Scientist: The target is acyl carrier protein from Acholeplasmataceae: MIFEKIKDLIATQLSLDTSTITLDTRFKEDLGLDSLDALELVMEAEKTFQINISDATLQNFKTVQDIVFYITKNTS

The starting nanobody, numbered sequentially along its chain, is: QVQLVESGGGLVQAGGSLRLSCAVSGRTSSVLAVGWFRQAPGKEREFVATITWSSDFALYADSVKGRFTISRDTAKNMVFLQMNSLKIEDTALYYCAVDTDPDSVYYDLASNYDYWGQGTQVTVSS

All structures and effects here are computed rather than measured, with each outcome resting on how a structure prediction model rates the interface.

What does S54Q/S104Q do to the nanobody?

Colleague: Predicted affinity is about the same, so the starting design remains the current lead. In CDR2, Q54 only grazes the target's T75 and S76, where serine rested against S76. In CDR3, Q104 keeps the backbone hydrogen bond to target K73 but loses serine's additional bond to it, at no evident net cost.

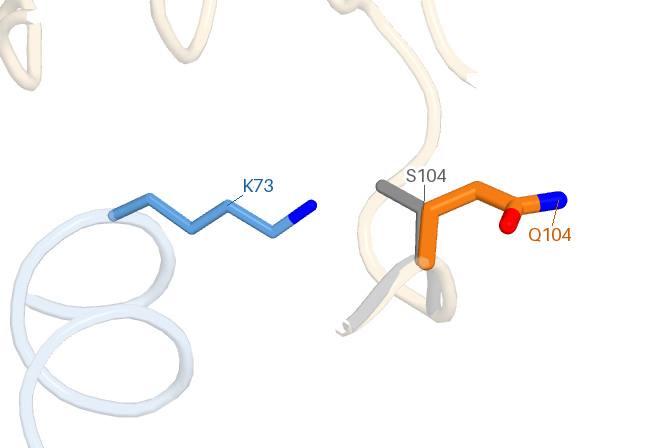
S104Q beside target K73, with the old side chain gray, the new one orange and the target blue. Here and below, any dashes link polar atoms that lie close in one sampled model; the text goes by what most predictions agree on, which may be fewer bonds.

Scientist: What about S55E/Y107V?

Colleague: The modelled interface improves, making this the current lead. Binder position 55 trades a hydrogen bond to the backbone of target T72 for packing against I2 and T72. V107 still meets target F69 but gives up tyrosine's hydrogen bond and packing with Q65. Those bonds seem dispensable, though this candidate cannot tell us which mutation helps.

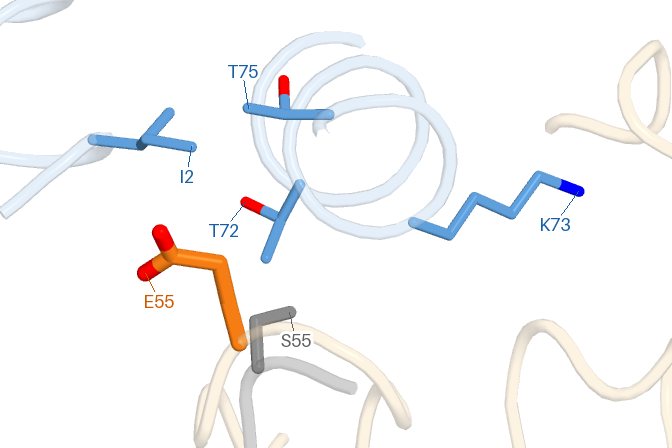
S55E with target I2, T72, K73 and T75.

Scientist: How does P102I/S104G fare on that background?

Colleague: Predicted affinity falls, and neither mutation is kept. Both CDR3 positions retain their backbone hydrogen bonds, to target N74 and K73 respectively, but glycine lacks serine's extra bond to K73. Removing a proline while adding a glycine may also loosen the loop.

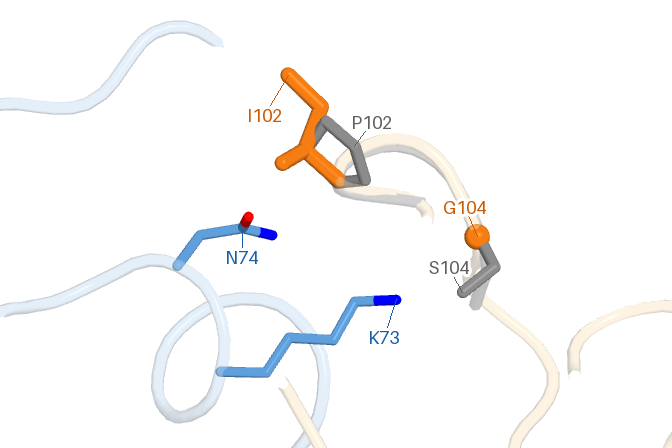
P102I/S104G with target K73 and N74.

Scientist: And F57L/P102S?

Colleague: This candidate is expected to be a stronger binder and becomes the current lead. In CDR2, F57 lay against the target's L23, V68 and T72, while the smaller leucine meets F69 and T72. S102 keeps the backbone hydrogen bond to target N74 and adds one to Y70, perhaps because serine frees a backbone that proline constrained. Either mutation could be responsible.

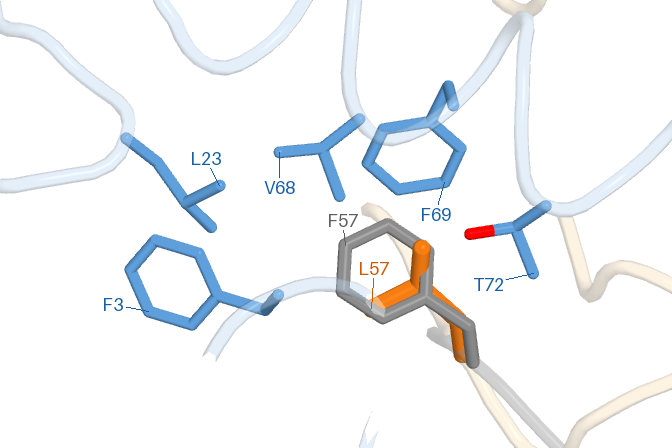
F57L with target F3, L23, V68, F69 and T72.

Scientist: What happens with Y106S alone?

Colleague: Predicted affinity is lower, so tyrosine stays. This CDR3 residue hydrogen-bonds to the backbone of target N60 and lies against N60 and D66. Serine merely brushes D66. It also carries a hydroxyl, but is probably too short to place it where tyrosine does.

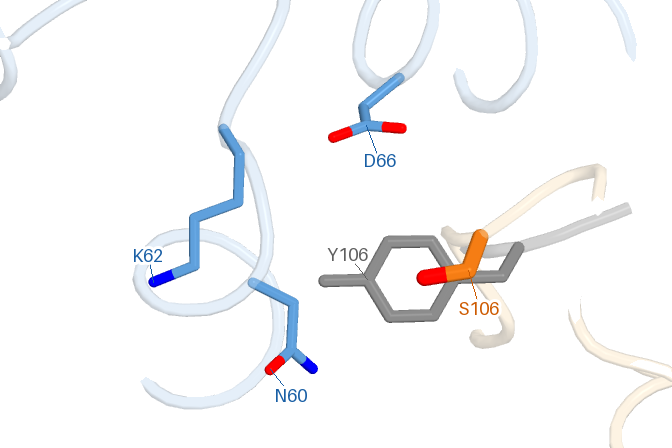
Y106S with target N60, K62 and D66.

Scientist: What comes of L57G/D101N?

Colleague: The modelled interface deteriorates, and the current lead stands. Glycine has no side chain to replace leucine's contact with target F69 and T72, and binder S102 loses its bond to target Y70. N101 preserves the backbone hydrogen bond to target K73. Lost packing is a plausible cause, although removing the charge at 101 may matter too.

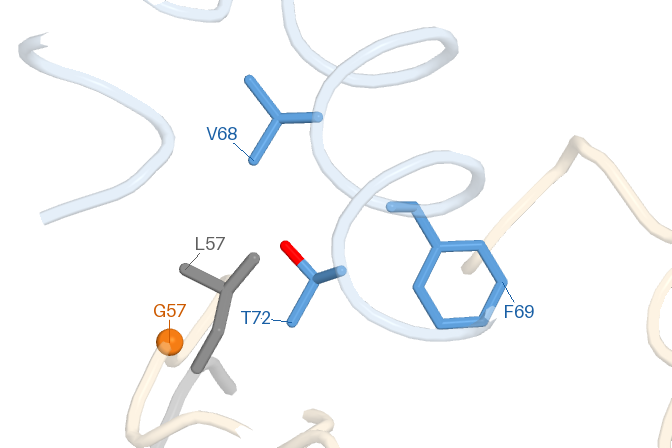
L57G with target V68, F69 and T72.

Scientist: How about A58T?

Colleague: Predicted affinity is essentially unchanged, and the mutation is not carried forward. Alanine and threonine both only skim target F69, which suggests that this CDR2 position contributes little directly.

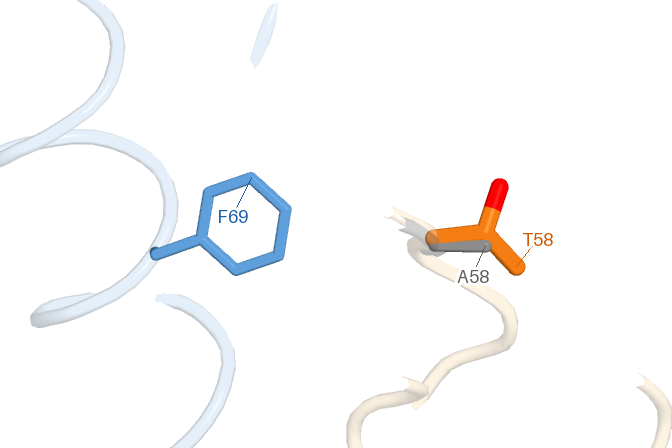
A58T with target F69.

Scientist: And the combination A58T/V107Y?

Colleague: Predicted affinity falls, so both are dropped. T58 has no lasting target contact, while Y107 regains its hydrogen bond and packing with target Q65. Elsewhere, binder S54 and S102 lose hydrogen bonds to target T72 and Y70, and binder L57 leaves target F69. Since A58T alone is neutral, tyrosine is the likelier cause, its bulk perhaps disturbing the fit of other residues.

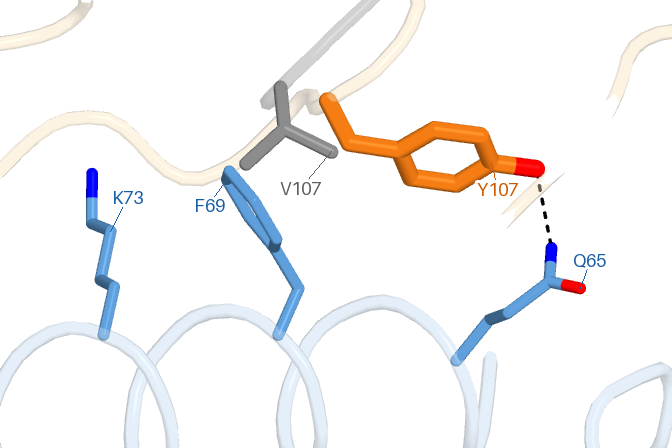
V107Y with target Q65, F69 and K73.

Scientist: What does L32Q/E55L do?

Colleague: It is expected to be a weaker binder than the current lead, which stays. In CDR1, Q32 contacts target K73 as leucine did. L55 keeps target T72 but exchanges I2 for T75, and its neighbour S54 loses hydrogen bonds to the backbone of target T72 and T75. Binder T52 also leaves target K73. CDR2 may be sitting less well, but the mutations are not separated.

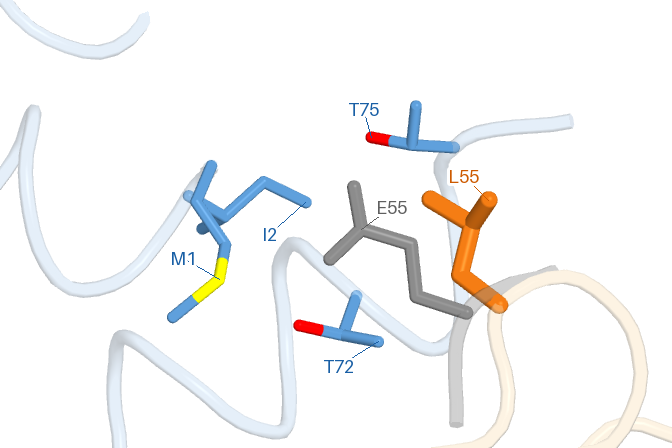
E55L with target M1, I2, T72 and T75.

Scientist: Where does S54G/Y106D come out?

Colleague: Predicted affinity is lower, and the pair is set aside. Glycine removes the hydrogen bonds from binder position 54 to the target backbone at T72 and T75. D106 loses tyrosine's hold on target N60 and puts a negative charge near target D66, where repulsion probably adds to the cost.

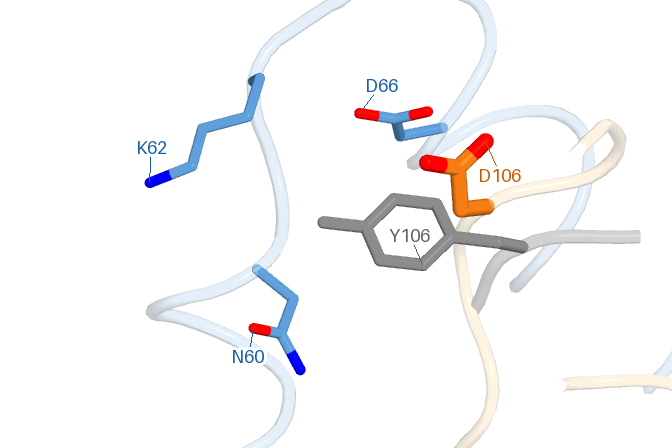
Y106D with target N60, K62 and D66.

Scientist: What about L59F?

Colleague: Predicted affinity rises, giving a new current lead. Leucine at this CDR2 position touched target Q65 and F69, and phenylalanine reaches L23 and V68 as well. The larger ring appears to cover this mostly hydrophobic patch more fully. The binder's framework K65 gains a salt bridge to target D24, though binder D62 also comes near that like charge. The gain comes despite binder T52, L57 and S102 losing contact with target K73, F69 and Y70 respectively.

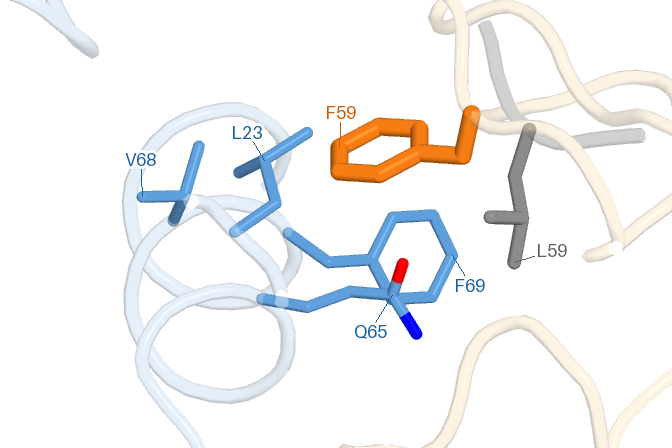
L59F with target L23, Q65, V68 and F69.

Scientist: What is the effect of Y106F?

Colleague: The modelled interface deteriorates, so Y106 is retained. Phenylalanine still lies against target N60 and D66, but the hydrogen bond to the N60 backbone disappears. As only the hydroxyl is removed, that bond very likely matters in its own right.

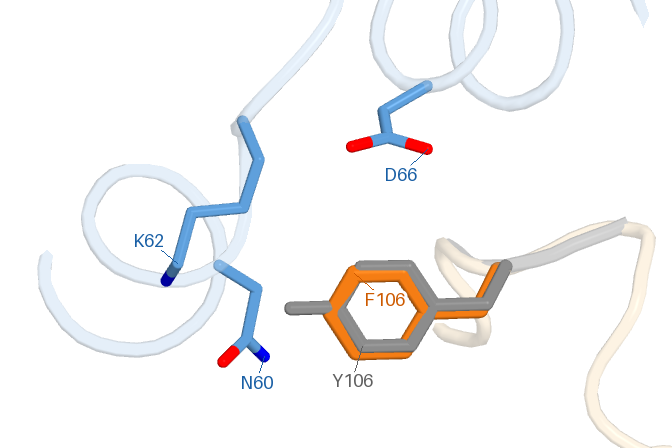
Y106F with target N60, K62 and D66.

Scientist: And A58D/S102I?

Colleague: Predicted affinity falls, and neither is adopted. I102 keeps the backbone hydrogen bond to target N74, while D58 loses alanine's faint contact with target L23. Binder F59 also slips off L23, and the framework salt bridge to target D24 goes. Those losses may explain the result, without showing which mutation causes them.

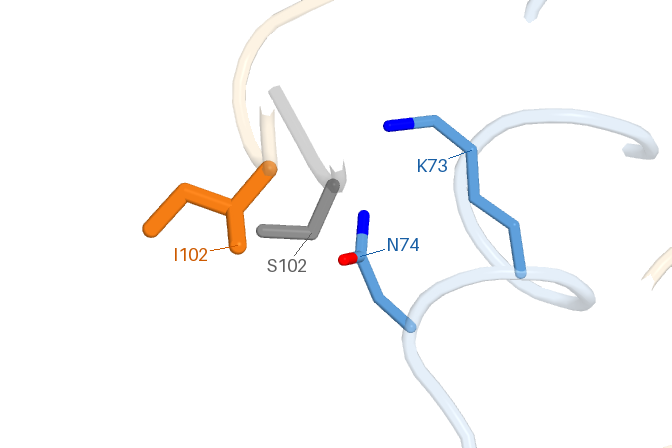
S102I with target K73 and N74.

Scientist: How does T52N/Y106F compare?

Colleague: Predicted affinity is far lower, leaving the current lead in place. F106 again lacks the bond to target N60. In CDR2, N52 gains a hydrogen bond to target T72 but loses threonine's contact with F69. The drop is larger than with Y106F alone, suggesting that the new bond is a poor substitute for that packing.

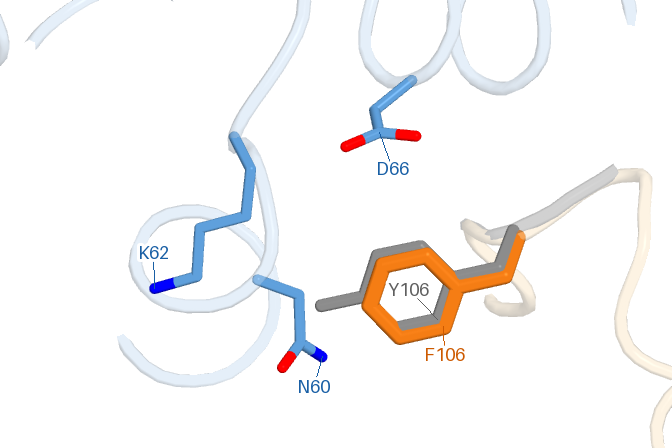
Y106F, from T52N/Y106F, with target N60, K62 and D66.

Scientist: What happens with E55L/Y113I?

Colleague: The modelled interface deteriorates sharply, and the candidate is discarded. L55 touches target I2 and T72, as glutamate did, plus T75. In CDR3, I113 loses tyrosine's glancing contact with target F69. The binder shifts, parting its F59 from target L23 and its K65 from target D24. Y113 might support the loop's shape, but the local contacts do not explain so large a loss.

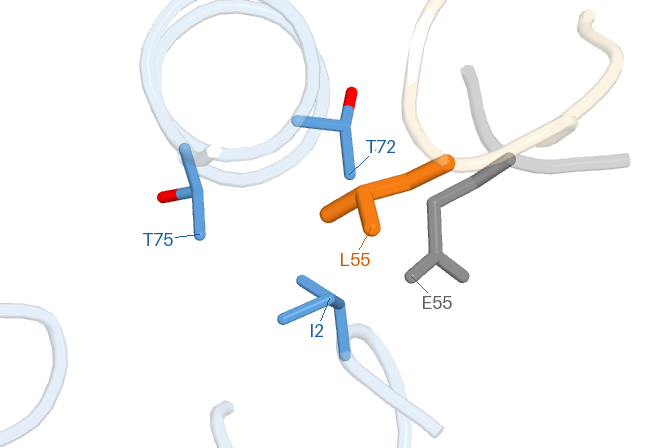
E55L with target I2, T72 and T75.

Scientist: What about L32Y/Y106S?

Colleague: This is expected to be a much weaker binder, so it is not kept. Y32 preserves the contact with target K73, but S106 loses target N60 and only grazes D66 and F69. Binder V105 moves from target D66 to Y70, and binder F59 loses target L23. Y106S was already unfavorable in an earlier background, and the share due to L32Y is unclear.

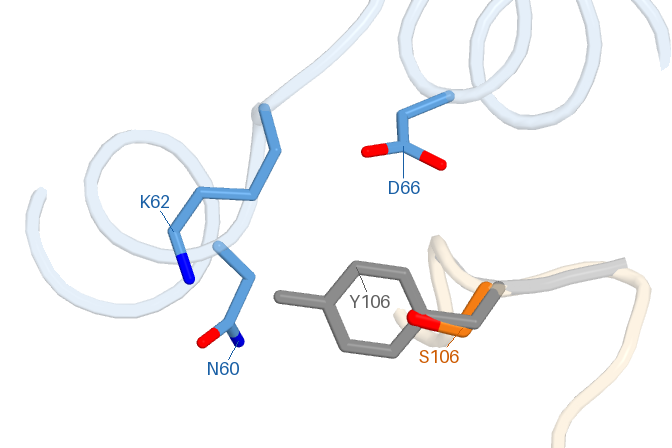
Y106S, from L32Y/Y106S, with target N60, K62 and D66.

Scientist: And E55R/Y113F?

Colleague: Predicted affinity falls steeply, and the current lead holds. Beforehand, E55 rests against target I2 and T72, and Y113 skims target F69. The variant cannot be placed reliably on the target, so its contacts are unknown. Reversing the charge at 55 or removing the hydroxyl at 113 could each contribute.

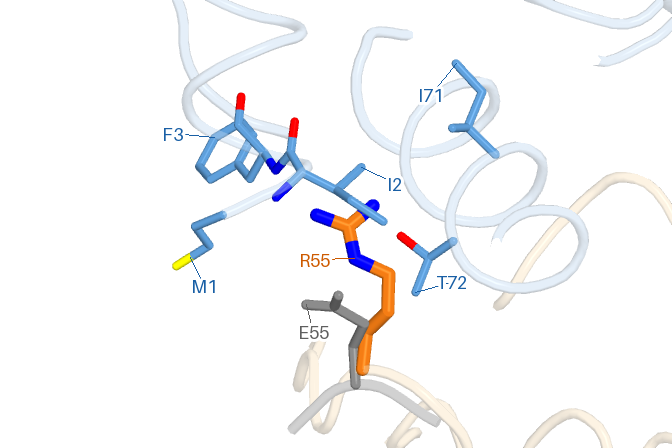
E55R laid onto the earlier design's pose, with target M1, I2, F3, I71 and T72.

Scientist: Which design is best overall?

Colleague: The one carrying S55E/F57L/L59F/P102S/Y107V. Its predicted affinity is far higher than that of the starting design, although the modelled interface is only moderately confident. Its sequence is: QVQLVESGGGLVQAGGSLRLSCAVSGRTSSVLAVGWFRQAPGKEREFVATITWSEDLAFYADSVKGRFTISRDTAKNMVFLQMNSLKIEDTALYYCAVDTDSDSVYVDLASNYDYWGQGTQVTVSS

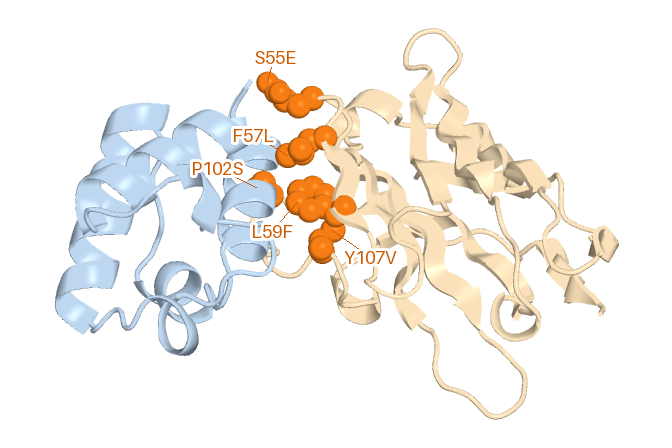
The final complex, with the target pale blue, the binder pale orange and side chains that differ from the start as orange spheres.

Scientist: What does this target want from a binder?

Colleague: The predictions favor well-fitted packing around target F69 and the nearby L23, Q65, V68 and T72. On the binder, that means an aromatic ring at 59, threonine at 52, a compact valine at 107 and probably leucine at 57. Glutamate at 55 lies against target I2 and T72, though it is only ever changed alongside another position.

They also favor a polar grip from CDR3. Binder D99 forms a salt bridge with target K73, D101 and S104 hydrogen-bond to that same lysine, and S102 makes a backbone bond to target N74. Beside V105, which covers target N60, F61 and D66, binder position 106 does best with tyrosine, whose ring supplies packing and whose hydroxyl reaches the N60 backbone.

The predictions argue against shortening Y106, removing its hydroxyl or placing an acid beside target D66, and against restoring tyrosine at 107. Less certainly, since the evidence comes from paired mutations, they disfavor glycine at binder positions 54, 57 and 104, and replacing E55 or Y113.